User: How can an antibody grip a site where oily helix surfaces adjoin a loop of serine, proline and arginine? The target is Sporulation inhibitor A from Bacillales.

Target sequence: MNYQFHPSPRPSSLELLTDEQLLNIFELAVQAKASPDFIQIIENVLEGRNIPFLKEQLEELSKEVEE

Starting antibody Fv: VH: QVQLVQSGAEVKKPGASVKVSCKASGYTFALSEMNWVRQAPGQGLEWMGWIIPGPGATDYAQKVQGRVTMTADTSTSTAYMDLRSLRSDDTAVYYCARLDLNSSHEAMDVWGQGTTVTVSS VL: DIVMTQTPLSLSVTPGQPASISCKSSQSLLYSDGDTYLYWYLQKPGQPPQLLIYEASNRFSGVPDRFSGSGSGTDFTLKISRVEAEDVGIYYCMQTLQSPFTFGQGTKVEIK

Advisor: It has to cover nonpolar side chains while offering partners to the polar groups it takes out of water. All structures and outcomes here are computed, not measured. HC and LC mark the antibody's heavy and light chains, and numbering is sequential along each chain.

User: The first trial is LC Thr96Ser, in CDR-L3, where threonine grazes target Arg10. What happens?

Advisor: The change is predicted to be neutral. Serine brushes target Ser12 instead, suggesting that the lost methyl group contributes little. The starting design remains the current lead.

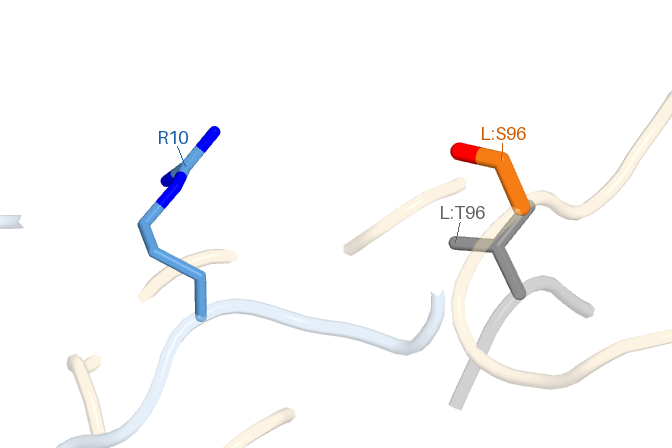
LC Thr96Ser, with the old side chain in gray, the new one in orange and target Arg10 in blue. The close-ups each come from a single predicted structure, whose polar contacts are dashed; the discussion ignores those that don't recur across predictions.

User: HC Ala57, in CDR-H2, lightly touches target Leu17 and Gln21. What about Ala57Phe?

Advisor: It is predicted to be deleterious and is dropped. No reliable pose emerges, so crowding by the ring is only a possible explanation.

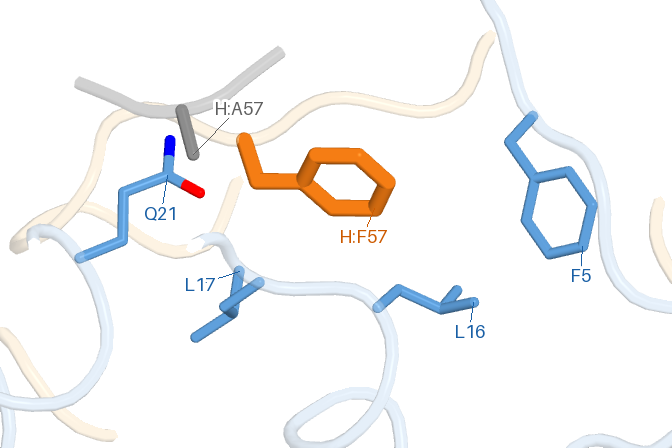
HC Ala57Phe with target Phe5, Leu16, Leu17 and Gln21.

User: And HC Ser104Glu, at a CDR-H3 position with no consistent target contact?

Advisor: It comes out about level in the prediction and is not kept. Glutamate finds no partner either. The pose shifts: target Arg10 trades HC Leu99 and LC Tyr37 for LC Tyr31, and HC Asn102 leaves target Ala34.

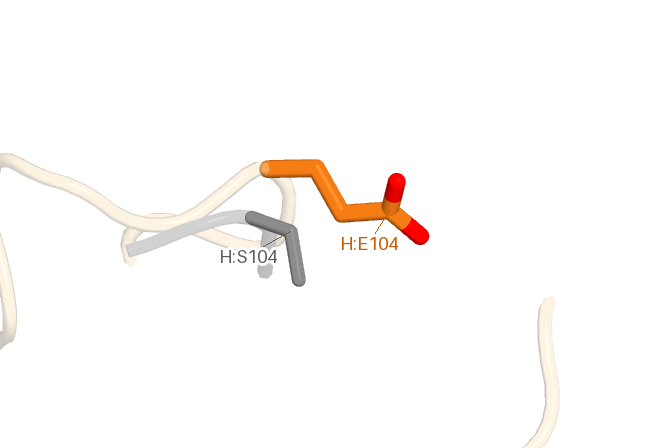
HC Ser104Glu, with the old binder overlaid on the new pose and no target residue near enough to draw.

User: LC Tyr31 rests on target Pro11, and LC Leu97 skims target Ser12. How does Tyr31Gly/Leu97Phe fare?

Advisor: The pair is predicted to be tolerated, leaving the current lead in place. Glycine gives up the proline contact, while phenylalanine still only skims the serine. Both changes may matter little, or their effects may cancel.

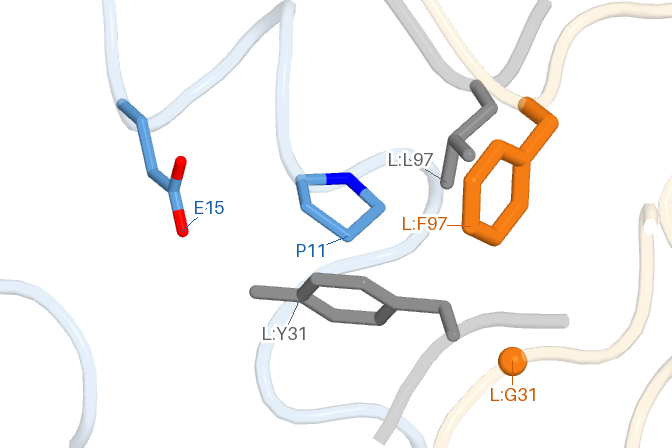
LC Tyr31Gly/Leu97Phe with target Pro11 and Glu15.

User: What of HC Ser104Phe/Glu106Arg? The serine has no regular partner, and the glutamate just reaches target Arg10.

Advisor: The prediction is neutral, and neither is kept. Phenylalanine stays unengaged, while the new arginine puts its positive charge near target Arg10. That residue loses its salt bridge to HC Glu33 and its contact with HC Leu99, although HC Glu33 now leans on target Ser13. The contacts do not explain why this costs so little.

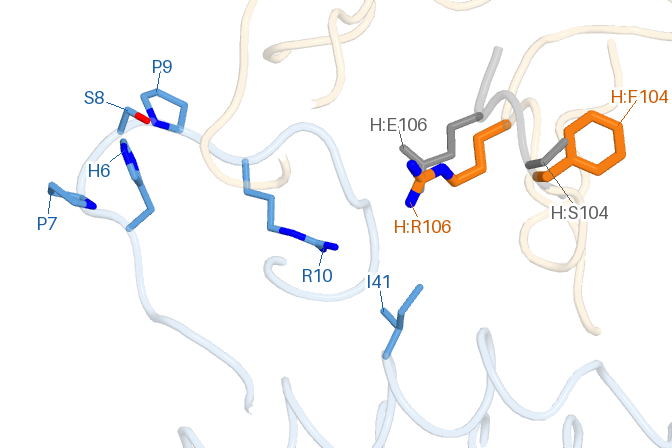
HC Ser104Phe/Glu106Arg with target His6 through Arg10 and Ile41.

User: HC Asn102, in CDR-H3, lies against target Ala34 and Phe38. What does Asn102Asp do?

Advisor: It brings a predicted gain and becomes the current lead. Aspartate keeps that packing and adds hydrogen bonds to the backbone and side chain of target Ser35. A carboxylate is about the size of the amide but a stronger acceptor, which probably suits this loop's backbone NH and hydroxyl.

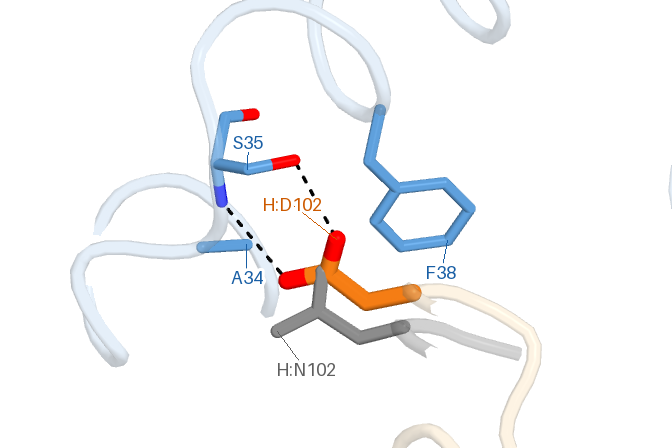
HC Asn102Asp with target Ala34, Ser35 and Phe38.

User: In CDR-H2, HC Pro55 sits against target Gln21. How about Pro55Val?

Advisor: Valine is predicted to be neutral and is not adopted. It touches target Gln21, Asn24 and Ile25 along the helix. The wider contact may merely offset the loss of proline's rigidity.

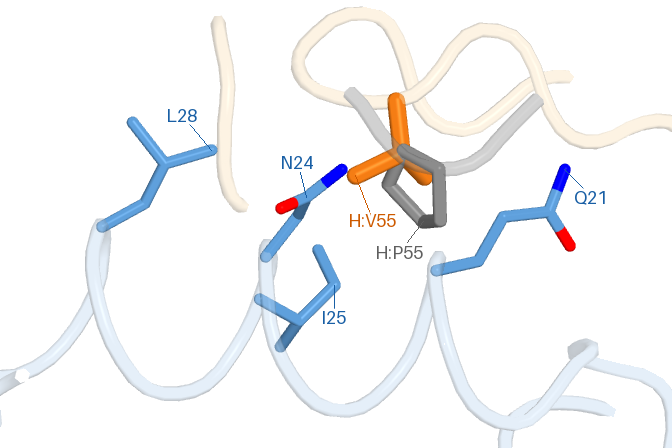
HC Pro55Val with target Gln21, Asn24, Ile25 and Leu28.

User: LC Tyr37, in CDR-L1, leans on target Arg10. What follows from Tyr37Gln?

Advisor: There is no clear predicted gain or loss, so tyrosine stays. Glutamine still meets the arginine, and LC Tyr31 picks up target Ser8. The arginine contact apparently needs no ring.

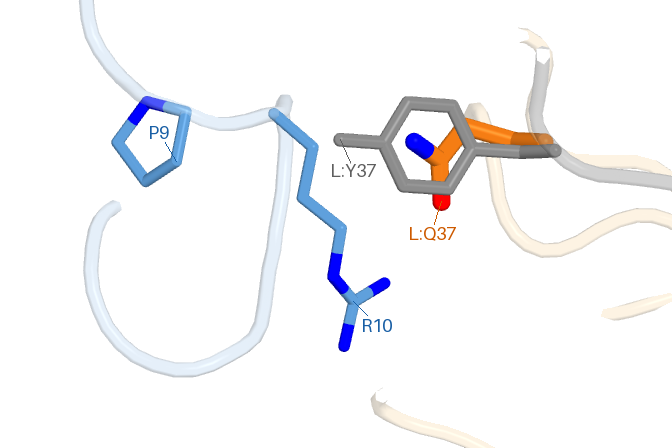
LC Tyr37Gln with target Pro9 and Arg10.

User: HC Asp102 hydrogen-bonds to target Ser35 and touches Ala34 and Phe38. What about Asp102Phe?

Advisor: It comes out behind in the prediction, so aspartate stays. The ring preserves the packing but cannot bond to target Ser35, which likely accounts for the loss.

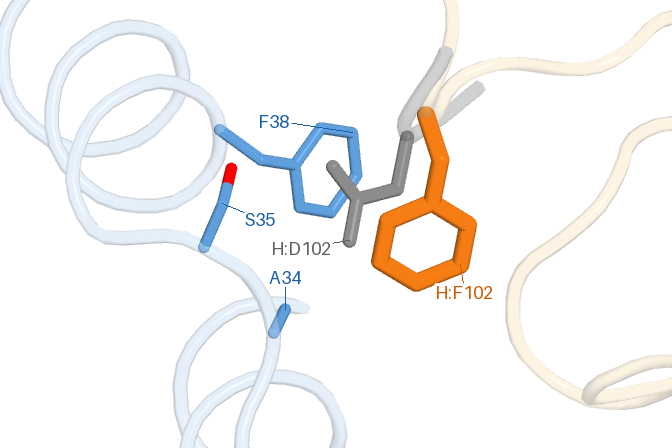
HC Asp102Phe with target Ala34, Ser35 and Phe38.

User: Next door, HC Leu101 presses against target Phe38. How does Leu101Asp compare?

Advisor: This change is computed to be unfavorable and is set aside. The pose moves, leaving aspartate in faint contact with target His6 and Pro7. HC Asp102 also loses target Phe38 and its bond to the Ser35 backbone. A charged group seems a poor replacement for hydrocarbon beside that ring.

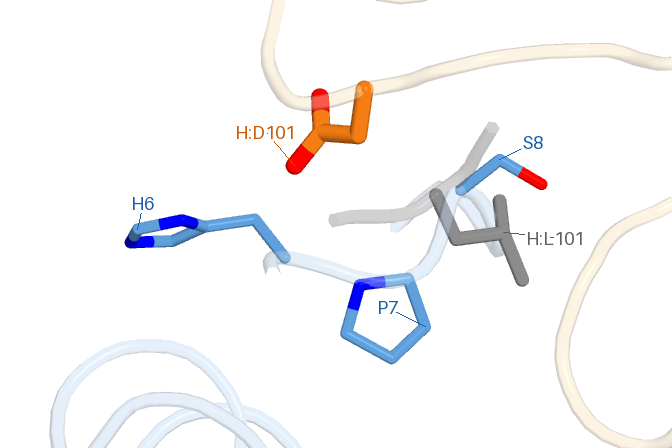
HC Leu101Asp with target His6, Pro7 and Ser8, the old binder overlaid on the new pose.

User: Back at LC Tyr37, against target Arg10, what does Tyr37Val give?

Advisor: It is predicted to be tolerated, without displacing the current lead. Valine also reaches the arginine, so a smaller nonpolar side chain appears adequate here.

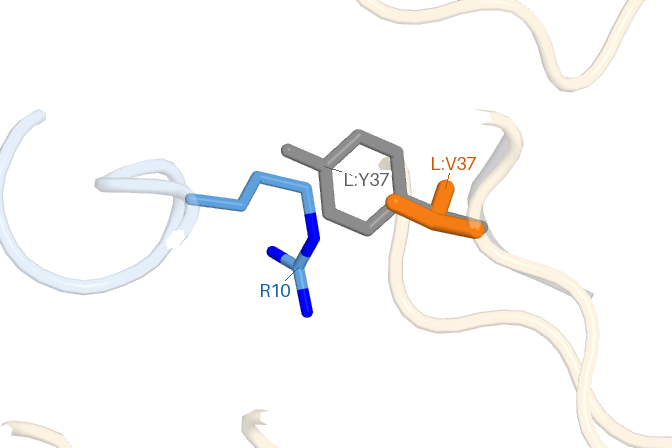
LC Tyr37Val with target Arg10, the old binder overlaid on the new pose.

User: Neither LC Asp33 in CDR-L1 nor LC Phe101 in CDR-L3 consistently touches the target. What about Asp33Leu/Phe101Arg?

Advisor: Together they are predicted to be beneficial, and both join the current lead. Neither new residue holds a stable contact in this trial, so the contacts offer no explanation. The added net positive charge might suit this acidic target, but neither change can be credited alone.

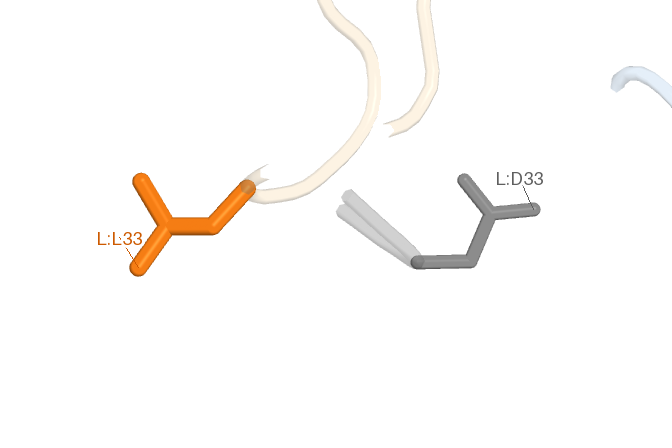
LC Asp33Leu, with the old binder overlaid on the new pose and no target residue near enough to draw.

User: What happens with HC Leu101Ile, where leucine meets target Phe38?

Advisor: The result is a large predicted loss, and leucine stays. Isoleucine still touches target Phe38 and also meets Arg10, so the contacts do not account for it. Branching next to the backbone may strain the loop or spoil the fit.

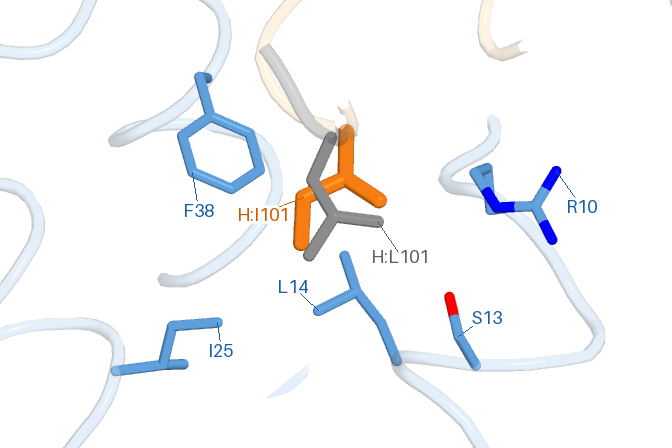
HC Leu101Ile with target Arg10, Ser13, Leu14, Ile25 and Phe38.

User: And HC Pro55Tyr, replacing the proline against target Gln21?

Advisor: It is predicted to be severely damaging and is discarded. The complex has no trustworthy pose to inspect. Since valine is tolerated, tyrosine's bulk is a likelier cause than the removal of proline.

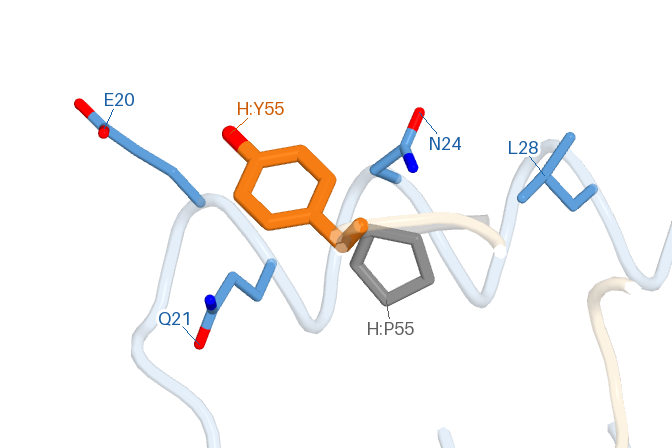
HC Pro55Tyr with target Glu20, Gln21, Asn24 and Leu28.

User: In the current lead, HC Glu106 of CDR-H3 has no lasting target contact. What does Glu106Tyr do?

Advisor: It comes out ahead in the prediction and is carried forward. Tyrosine lies against target Arg10, Pro11 and Ser13 and hydrogen-bonds to the backbone and side chain of Ser12. HC Trp50 gains a bond to that same backbone and a contact with target Leu17, while HC Ala57 settles against target Gln21. A ring with a polar tip probably supplies both the surface and the bonding partner this loop can use.

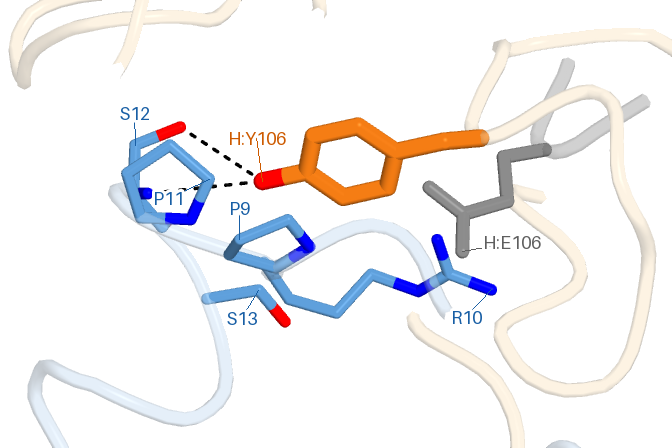
HC Glu106Tyr with target Pro9 through Ser13.

User: LC Tyr37 now hydrogen-bonds to the backbone of target Pro9 and rests on Pro11. How does Tyr37Ala fare?

Advisor: Alanine is computed to be unfavorable, so tyrosine remains. It keeps no hold on the target, and the contacts just gained by HC Trp50 and Ala57 disappear. It may be too short to support the loop, although the tolerated glutamine and valine belong to an earlier lead with different contacts.

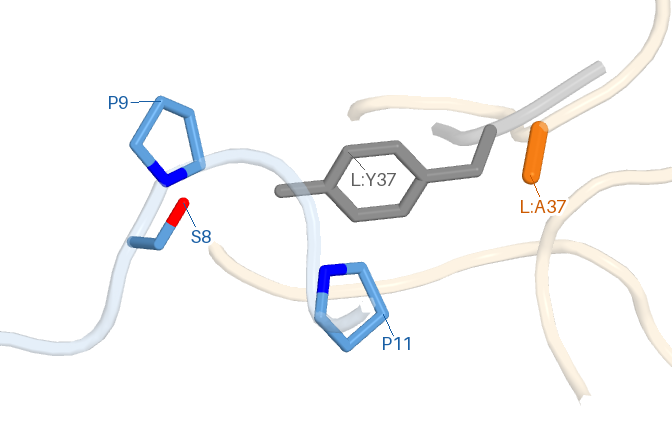
LC Tyr37Ala with target Ser8, Pro9 and Pro11.

User: What about HC Asp102Ile, where aspartate bonds to target Ser35 and touches Phe38?

Advisor: It is predicted to be strongly deleterious and is not kept. Isoleucine retains target Phe38 but forfeits the Ser35 bonds. HC Trp50 loses target Ser12 and Leu17, and HC Leu101 loses target Arg10, though HC Tyr106 gains a bond to the target Ser13 backbone. As with phenylalanine, nonpolar packing seems unable to replace the polar interaction.

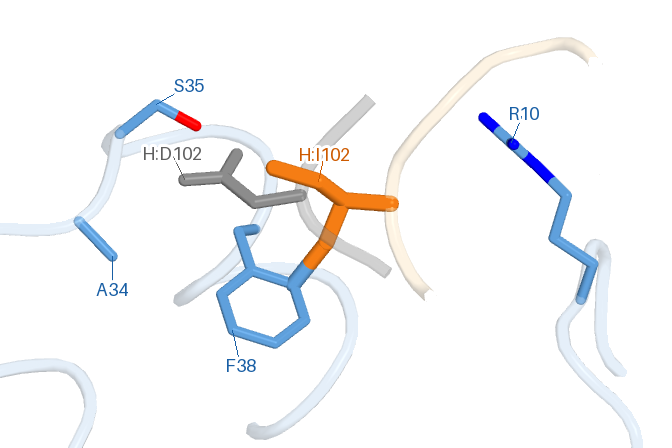
HC Asp102Ile with target Arg10, Ala34, Ser35 and Phe38.

User: Which design is best overall?

Advisor: The one combining HC Asn102Asp/Glu106Tyr with LC Asp33Leu/Phe101Arg comes out far ahead of the start in the prediction, with a confidently modelled interface. In this complex, LC Leu33 does touch target His6, and LC Arg101 hydrogen-bonds to target Ser12.

Final sequence: VH: QVQLVQSGAEVKKPGASVKVSCKASGYTFALSEMNWVRQAPGQGLEWMGWIIPGPGATDYAQKVQGRVTMTADTSTSTAYMDLRSLRSDDTAVYYCARLDLDSSHYAMDVWGQGTTVTVSS VL: DIVMTQTPLSLSVTPGQPASISCKSSQSLLYSLGDTYLYWYLQKPGQPPQLLIYEASNRFSGVPDRFSGSGSGTDFTLKISRVEAEDVGIYYCMQTLQSPRTFGQGTKVEIK

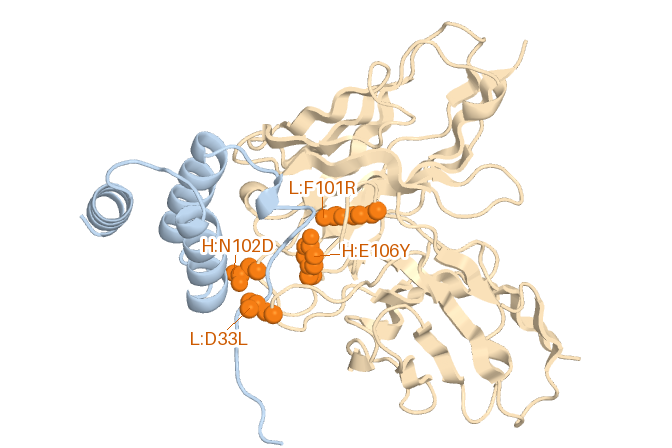
The whole final complex, with the target in pale blue, the binder in pale orange and side chains that differ from the start as orange spheres.

User: So what does this target want from a binder?

Advisor: The predictions favor a CDR-H3 with leucine at HC 101 against target Phe38, a small hydrogen-bond acceptor, preferably aspartate, at HC 102 facing target Ser35, and tyrosine at HC 106 along the target loop from Arg10 to Ser13. Around these, HC Leu31 and Trp50 cover nonpolar helix residues, and LC Tyr37 supports the target's prolines. Leucine at LC 33 and arginine at LC 101 are favored as a pair, while HC 104 and LC 96 appear permissive.

They argue against bulky rings at HC 55 and 57, nonpolar replacements at HC 102, and trimming LC 37 to alanine. At HC 101, they disfavor both aspartate and isoleucine, suggesting that this position needs leucine's shape as well as its oily character.